The target is a putative Fis-like DNA-binding protein from Gammaproteobacteria.

Target sequence: MDNKLVKHTHTAQPTTPPQTLRDSVHHSMTSYFKQLDGQPVTDVYQMVLAEIEAPLFETVMAYTKDNQTKASELLGLNRGTLRKKLKQYGLL

Starting antibody Fv, numbered sequentially along each chain: VH: EVQLVQSGAEVKKPGESLKISCKGSGYTFTYFSIGWVRQMPGKGLEWMGIIILYNSNTRYSPSFQGQVTISADKSISTAYLQWSSLKASDTAMYYCARVDSGSFIPSYPRYWGQGTLVTVSS VL: QSVLTQPPSVSGAPGQRVTISCTGSSSNVGDGNPFHWYQQLPGTAPKLLIYGNDQRPSGVPDRFSGSKSGTSASLAITGLQSEDEADYYCQSGDDSLNITVFGGGTKLTVL

Predicted starting complex, target first:
């Protein structure tokens, strides 16, 4: 009946660390646009993709101990695409 | 391999202008940001500011806002740090670095240039 | 004054373990800001040792390790060698200014 876990209530805070990848991106982009202070911007799409892709490839390569075949399988990319991306980010 | 090669040492007088450079290679230059770091003789590292190369957006630490200009020429994969009027207190080593999360705060310099020594004396 | 406080110096004998602290505050660094560590050998540019609190880039020996507790961080060096004699800097974000900041640096002397 009552072998239940003791529950802890969450302590509310004005700001909390992002809890998901989506929250992290949202938080970072919100901060980025606030700090522009009227500066014109372009190429934000590619900027954000590069910010996400670089750590993705770095961590997957570390996880696979630099095995490009396994990394390509994990990522769902062919090896040629993976190698091109790795070169673009200076990881090859 | 990722490399950042900076321009050579400079000896200047107070009031003179100066523009030093940082050329990146071994990666797609516009995919990352370039940050600048000052190290005064015998002192620690000080973050100066950053340029986000996709759109040339800049951000400066408060003590450097209005004191220097960070810029870039994407066509030659080169970032610049520039003074319109040097002071003796600008004597320092200046490093550029490729910043791996430089579009967002906080960020960290990962690959560093060799440094450019700037000496300003009257 | 640096937002991140490091001891000015630490020392250890060859083979020993040393730690270097980096103390921030919740009003400046915040709980979510990762810490990074740099080694600067005499006369050379800084080199990344640890990023994201505890990650080692390729080529950094596993005797270097990092950790974070709240708004503070620690760099540990085990099996101390004479080549480890250098200045060490921590780095994180300053939420109040939305910029990056370095600690004041720690000189490590190998006895």
């Amino acid at each position: 009946m009552d072998n239940k876990l003791v529950k802890h209530t969450h302590t509310a805070q004005p700001t909390t660390p992002p809890q998901t990848l989506r929250d992290s991106v949202h938080h970072s982009m919100t901060s980025y646009f606030k700090q522009l202070d009227g500066q014109p911007v372009t190429d934000v799409y590619q900027m954000v993709l590069a910010e996400i892709e670089a750590p993705l490839f770095e961590t997957v390569m570390a996880y696979t101990k630099d095995n490009q075949t396994k990394a390509s399988e994990l990522l769902g990319l062919n090896r040629g695409t993976l190698r091109k991306k790795l070169k673009q980010y200076g990881l090859l | 391999e990722v490399q950042l090669v900076q321009s050579g040492a400079e000896v200047k007088k107070p009031g003179e202008s100066l523009k030093i450079s940082c050329k990146g290679s071994g990666y797609t230059f516009t995919y990352f940001s370039i940050g600048w770091v000052r190290q005064m003789p015998g002192k620690g590292l000080e973050w100066m500011g950053i340029i986000i190369l996709y759109n040339s957006n800049t951000r400066y630490s408060p003590s450097f806002q209005g004191q220097v200009t960070i810029s870039a020429d994407k066509s030659i994969s080169t970032a610049y740090l520039q003074w319109s009027s040097l002071k003796a207190s600008d004597t320092a080593m200046y490093y550029c670095a490729r910043v791996d999360s430089g579009s967002f705060i906080p960020s960290y310099p990962r690959y560093w240039g060799q440094g450019t020594l700037v000496t300003v004396s009257s | 004054q640096s937002v991140l406080t490091q001891p000015p110096s630490v020392s250890g004998a060859p083979g020993q373990r040393v730690t270097i602290s980096c103390t921030g505050s919740s009003s400046n660094v915040g709980d979510g800001n990762p810490f990074h560590w740099y080694q600067q050998l005499p006369g050379t540019a800084p080199k990344l040792l640890i990023y994201g609190n505890d990650q080692r880039p390729s080529g950094v020996p596993d005797r270097f390790s990092g950790s974070k507790s709240g708004t503070s961080a620690s760099l540990a060096i085990t099996g101390l060698q004479s080549e480890d004699e250098a200045d060490y800097y921590c780095q994180s974000g300053d939420d109040s200014l939305n910029i990056t900041v370095f600690g004041g640096g720690t000189k490590l002397t190998v006895l």

All structures and binding effects described here are computed rather than measured.

Q: Heavy Y31, in CDR-H1, has no assignable contacts, because the starting design cannot be placed reliably on the target. Is heavy Y31M expected to enhance or reduce affinity?

A: It is expected to reduce it. Trading the aromatic ring for a flexible methionine leaves the placement uncertain and the loss unexplained.

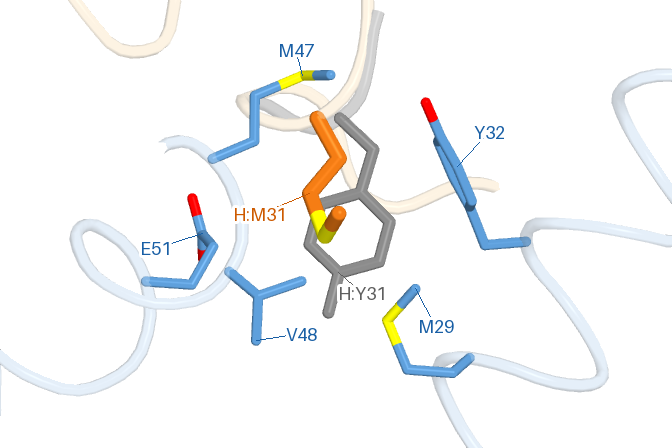
Heavy Y31M near target M29, Y32, M47, V48 and E51, with the old binder overlaid on the new pose (old side chain gray, new orange, target residues blue). Each close-up shows one of several predicted models, with close polar atoms joined by dashes; a bond that most other predictions lack is treated as absent in the text.

Q: Suppose heavy Y27T in CDR-H1 and heavy R59T in CDR-H2 are present, replacing two residues with no known partners. Does the antibody become a poorer binder?

A: Yes, a poorer one is predicted. Two large side chains give way to short, polar threonines, but there is no dependable structure to show which matters.

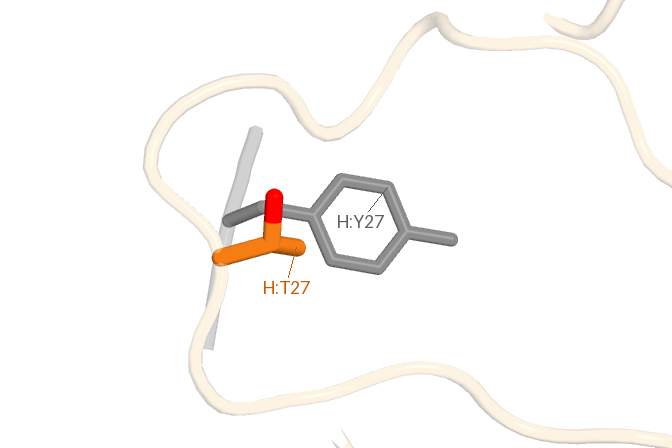
Heavy Y27T, with the old binder overlaid on the new pose and no target residue close enough to draw.

Q: In which direction does heavy R59D, a charge reversal at that same CDR-H2 position, push binding?

A: Downward, by prediction. The complex remains too uncertain to blame any particular charge pairing.

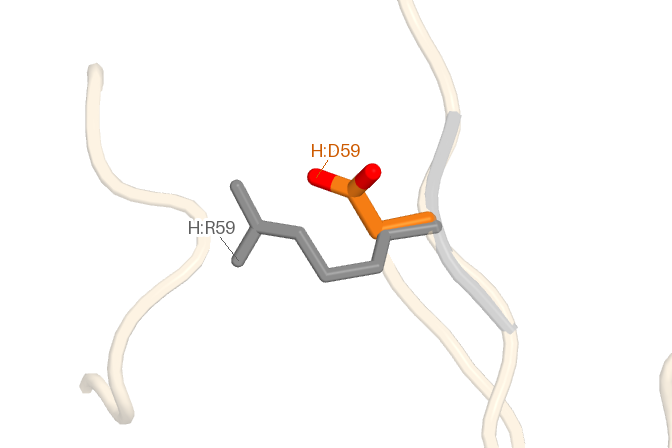
Heavy R59D in an overlay of the two binders, with no target residue nearby.

Q: Heavy I52L in CDR-H2 and heavy F104Y in CDR-H3 also alter residues without established contacts. What is the call: keep, cut or indifferent?

A: Cut; modelled binding worsens. One mutation moves a branch point and the other adds a hydroxyl, and no clear interface emerges to account for the result.

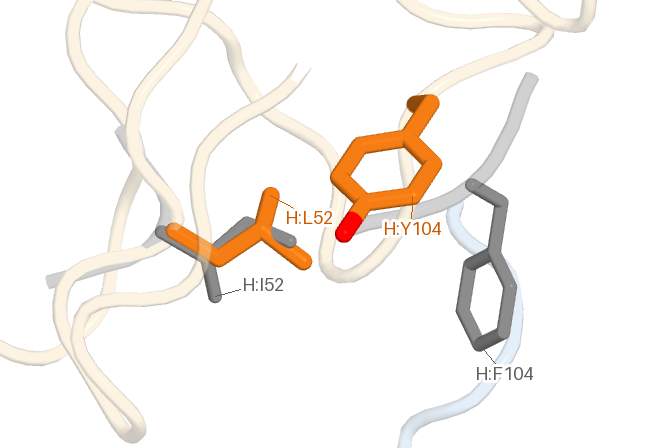
Heavy F104Y and I52L in an overlay, with no target residue in drawing range.

Q: Does heavy F104Y on its own affect how the antibody binds?

A: It seems to: predicted binding weakens. The added hydroxyl is unfavorable even alone, for reasons the unresolved complex cannot show.

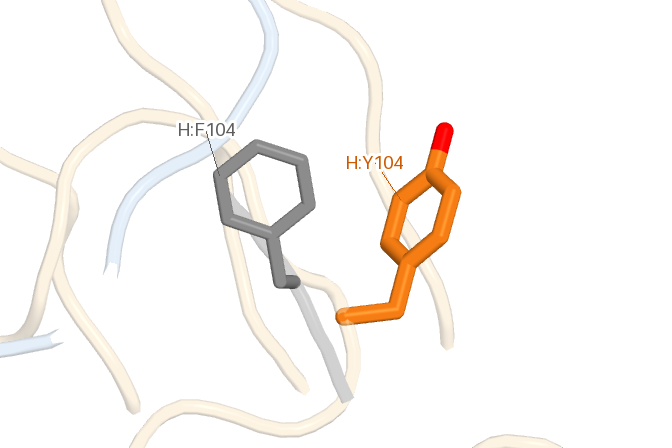
Heavy F104Y alone in an overlay, with no target residue nearby.

Q: Heavy Y27F removes the hydroxyl from a CDR-H1 ring with no known partner. Before it goes on the order sheet, does it hurt binding?

A: Yes, binding is expected to suffer, again without a visible structural cause. The starting design is still the current lead.

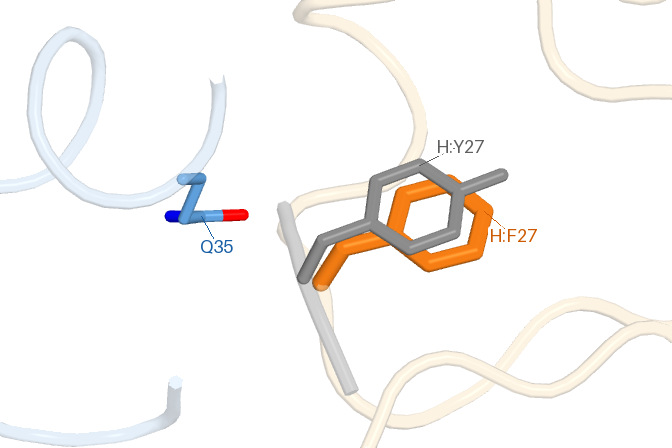
Heavy Y27F near target Q35, with the old binder overlaid on the new pose.

Q: Heavy S103, in CDR-H3, likewise has no defined contacts. Is heavy S103L expected to enhance or reduce affinity?

A: It is expected to enhance it, and this variant becomes the current lead. The antibody now takes a definite position, with heavy L103 against target M29, Y32, V48 and E51 and its backbone hydrogen-bonded to E51. Leucine probably anchors the loop on this largely hydrophobic patch in a way that small, polar serine cannot.

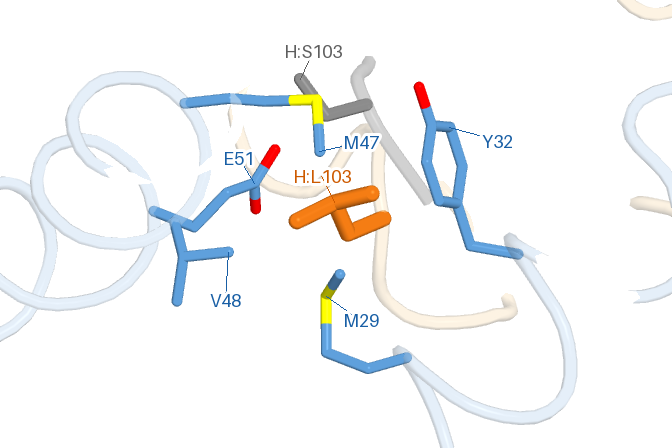
Heavy S103L among target M29, Y32, M47, V48 and E51.

Q: In the current lead, heavy Y31 rests against target Q88 and Y89. Suppose heavy Y31M is made here. Does the antibody become a poorer binder?

A: Yes, a far poorer one in the prediction, and its placement becomes uncertain again. In this sequence context, the ring's packing may help hold the antibody in position.

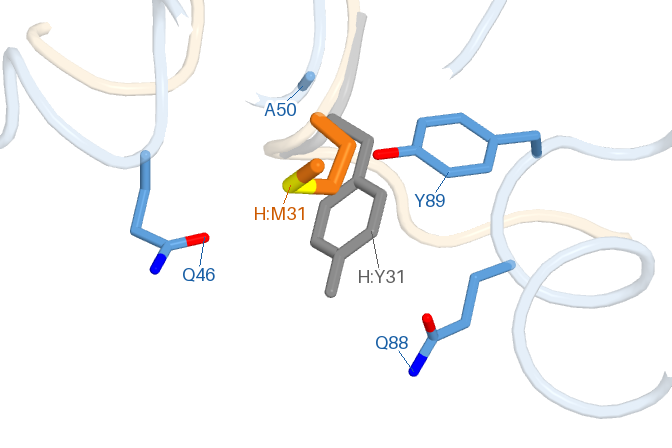
Heavy Y31M laid onto the earlier pose, beside target Q46, A50, Q88 and Y89.

Q: Heavy I105, in CDR-H3, makes no consistent contact with the target. Which way does heavy I105Y push binding?

A: Nowhere much; predicted binding stays about level, and the current lead stands. The tyrosine finds no steady partner either, which may be why. A hydrogen bond from heavy R98 to the target Y89 backbone disappears at little apparent cost.

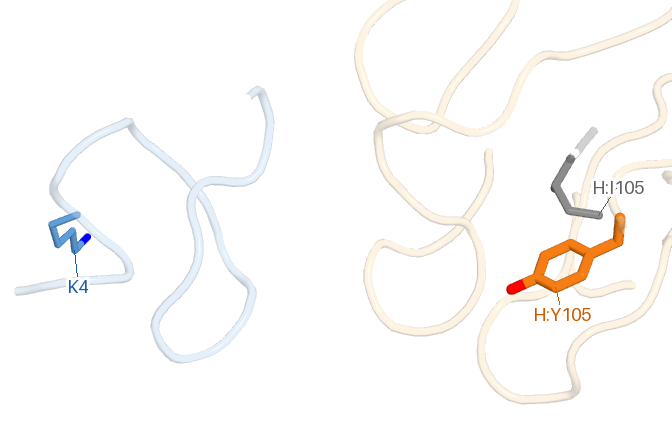
Heavy I105Y with target K4.

Q: A variant combines heavy Y31M, Y54Q and I105Y with light N98R. Beforehand, heavy Y31 lies against target Q88 and Y89, heavy Y54 in CDR-H2 covers target D43, Q46, M47 and A50, and heavy I105 has no steady partner. Light N98, in CDR-L3, hydrogen-bonds to target S31 and contacts Q35. Keep, cut or indifferent?

A: Keep; computed binding improves, and all four mutations enter the current lead. Heavy M31 and light R98 retain their predecessors' contacts, while heavy Q54 packs only against target M47. Heavy Y105 grazes target S28, which heavy L103 now also contacts.

No single mutation can take the credit. Heavy Y31M is predicted to be damaging alone yet is accommodated here, so its effect apparently depends on the accompanying changes.

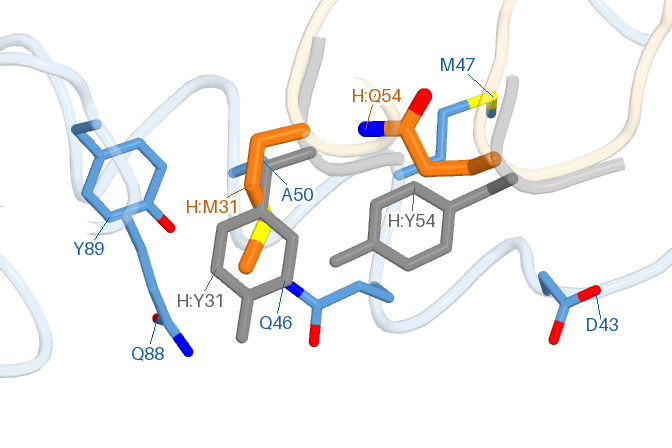
Heavy Y54Q and Y31M with target D43, Q46, M47, A50, Q88 and Y89.

Q: The backbone of heavy G102, in CDR-H3, hydrogen-bonds to target E51. Does heavy G102R affect binding?

A: It seems to: predicted binding weakens sharply, and no reliable complex remains. Arginine looks like a natural partner for glutamate, but the loop may need glycine's small size or backbone freedom to approach this helix.

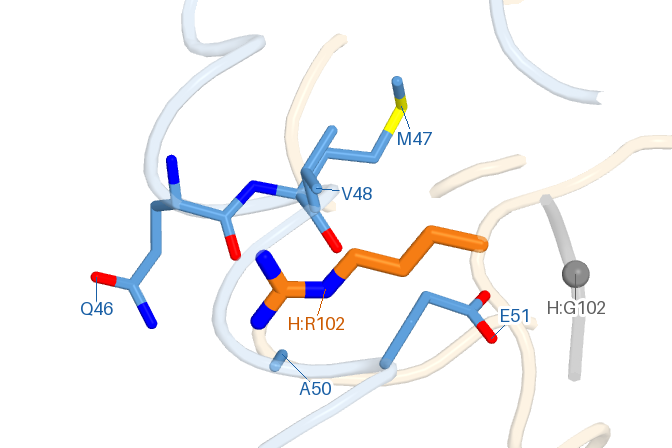
Heavy G102R laid onto the earlier pose, near target Q46, M47, V48, A50 and E51.

Q: Heavy Y27 brushes target K87, Q88, Y89 and G90, and heavy M31 sits against target Q88 and Y89. Before heavy Y27T and M31Q are ordered together, do they hurt binding?

A: Yes, modelled binding suffers badly, and the antibody loses its defined position. Shrinking one side chain and making the other more polar may weaken packing around target Y89, though their separate effects are unknown.

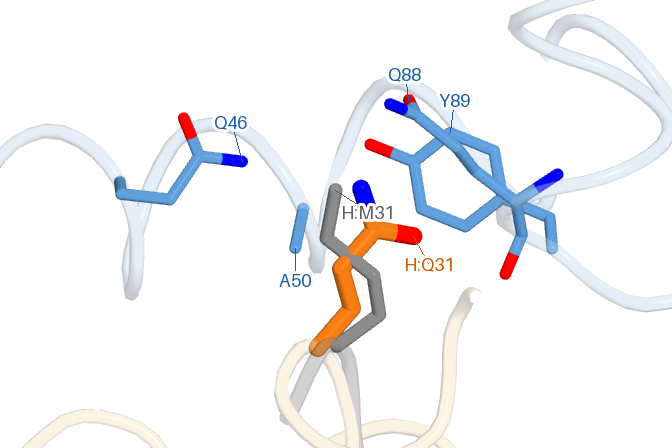
Heavy M31Q laid onto the earlier pose, beside target Q46, A50, Q88 and Y89.

Q: Heavy T28 contacts target Q88, with a hydrogen bond between their backbones. Heavy N57 hydrogen-bonds to target Y32 and the P40 backbone and lies against Q39. Heavy R59 and S101 lightly touch target Q35 and E51, respectively. Are heavy T28P, N57P, R59P and S101D together expected to enhance or reduce affinity?

A: They are expected to reduce it greatly, leaving no trustworthy placement. Proline restricts the backbone, lacks an amide hydrogen and cannot replace asparagine's side-chain bonds, while aspartate may repel target E51. Any of these could contribute.

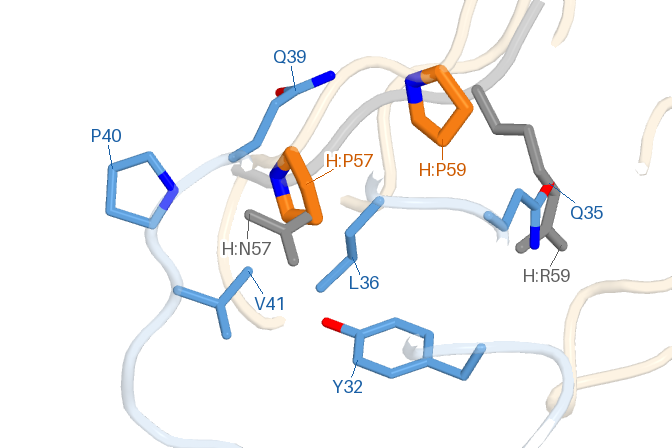
Heavy N57P and R59P with target Y32, Q35, L36, Q39, P40 and V41.

Q: Heavy N55, in CDR-H2, nestles against target T42 and hydrogen-bonds to its backbone and to target Y32. Suppose heavy N55K is present. Is the antibody a poorer binder?

A: Yes, a much poorer one is predicted, with no settled interface. Asparagine's short amide both donates and accepts hydrogen bonds. Lysine is longer, charged and only a donor, so it probably cannot bridge the same partners.

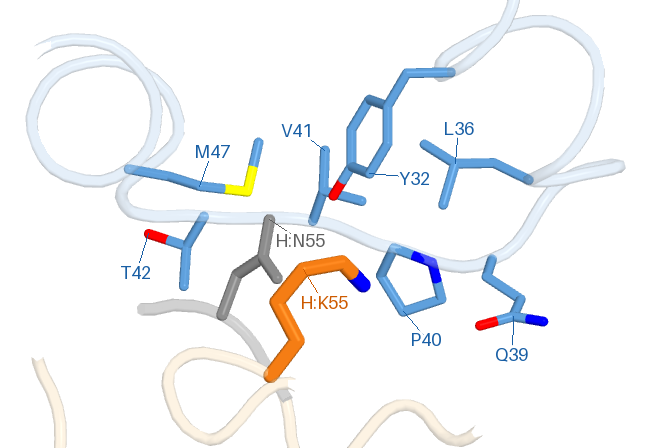
Heavy N55K with target Y32, L36, Q39, P40, V41, T42 and M47.

Q: Heavy R98's light-chain namesake, light R98, hydrogen-bonds to target S31 and contacts Q35, while heavy Y108 in CDR-H3 has no steady target contact. In which direction do heavy Y108R and light R98G push binding?

A: Strongly upward in the prediction, and both join the current lead. Heavy R108 has no steady target contact either, and light G98 only skims target Q35, but the antibody shifts. Heavy R59 gains a salt bridge to target D37, heavy N57 meets target L36, and heavy F104 settles against target Y32. Heavy L103 gives up target M29 and V48 and its backbone bond to E51.

The benefit therefore seems indirect. Removing the long light-chain arginine may allow a better seating, although neither mutation is tested alone.

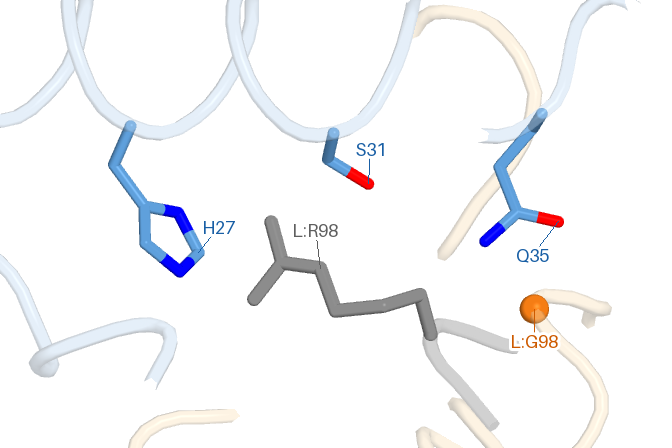
Light R98G with target H27, S31 and Q35.

Q: Heavy G102 still bonds through its backbone to target E51, and light G98 skims target Q35. What is the call on heavy G102H with light G98T: keep, cut or indifferent?

A: Cut; predicted binding worsens. Heavy H102 keeps the backbone bond and adds packing and another hydrogen bond to target E51, while light T98 just reaches target Q35. However, the antibody moves, separating heavy Q54 from target Q46 and breaking the salt bridge between heavy R59 and target D37. Bulk at one or both glycine sites may cost more elsewhere than it gains locally.

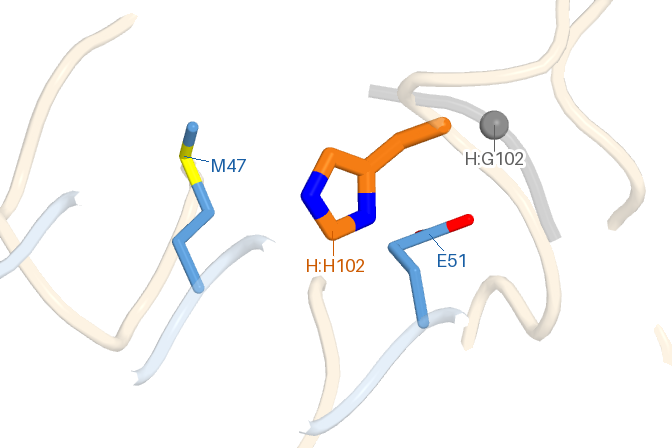
Heavy G102H with target M47 and E51.

The best design carries heavy Y31M, Y54Q, S103L, I105Y and Y108R with light N98G. It has a confidently modelled interface and is predicted to bind far better than the start.

Final sequence: VH: EVQLVQSGAEVKKPGESLKISCKGSGYTFTMFSIGWVRQMPGKGLEWMGIIILQNSNTRYSPSFQGQVTISADKSISTAYLQWSSLKASDTAMYYCARVDSGLFYPSRPRYWGQGTLVTVSS VL: QSVLTQPPSVSGAPGQRVTISCTGSSSNVGDGNPFHWYQQLPGTAPKLLIYGNDQRPSGVPDRFSGSKSGTSASLAITGLQSEDEADYYCQSGDDSLGITVFGGGTKLTVL

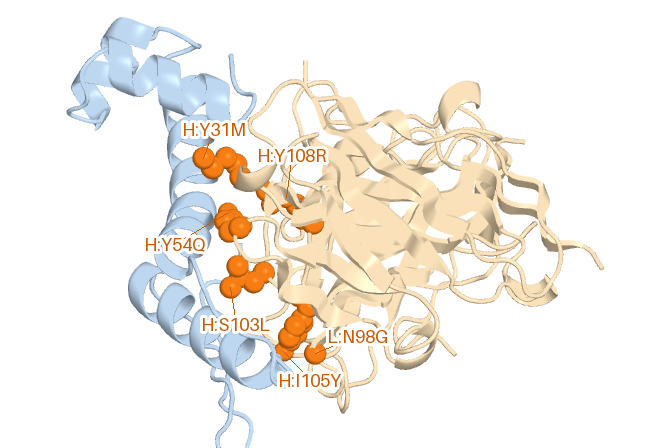
The whole final complex, with the target pale blue, the binder pale orange and side chains that differ from the start as orange spheres.

For this target, the predictions favor a hydrophobic CDR-H3 tip, with leucine at heavy 103 against target S28, Y32, M47 and E51, and phenylalanine at heavy 104 against target Y32, Q35 and L36. The leucine is the only improvement traced to a single mutation. Beside it, they favor glycine at heavy 102, bonding to target E51 through its backbone.

In CDR-H2, they favor short amides at heavy 55 and 57, which link target Y32 to the backbone of the target loop at T42 and P40. Heavy I52 adds nonpolar packing against target Y32 and M47. In CDR-H1, heavy T28 supplies a backbone bond to target Q88, and hydrophobic heavy M31 and F32 cover target Y89. Heavy R59 and R110 pair with target D37 and E58, although not all of these contacts are tested by mutation.

The predictions argue against lysine at heavy 55 and arginine at heavy 102. With less certainty, because the mutations come in groups, they also disfavor prolines in the contacting loops, small or polar replacements at heavy 27 and 31, and added bulk at light 98 once it is glycine. A new local contact is best judged by what it does to the fit of the whole antibody.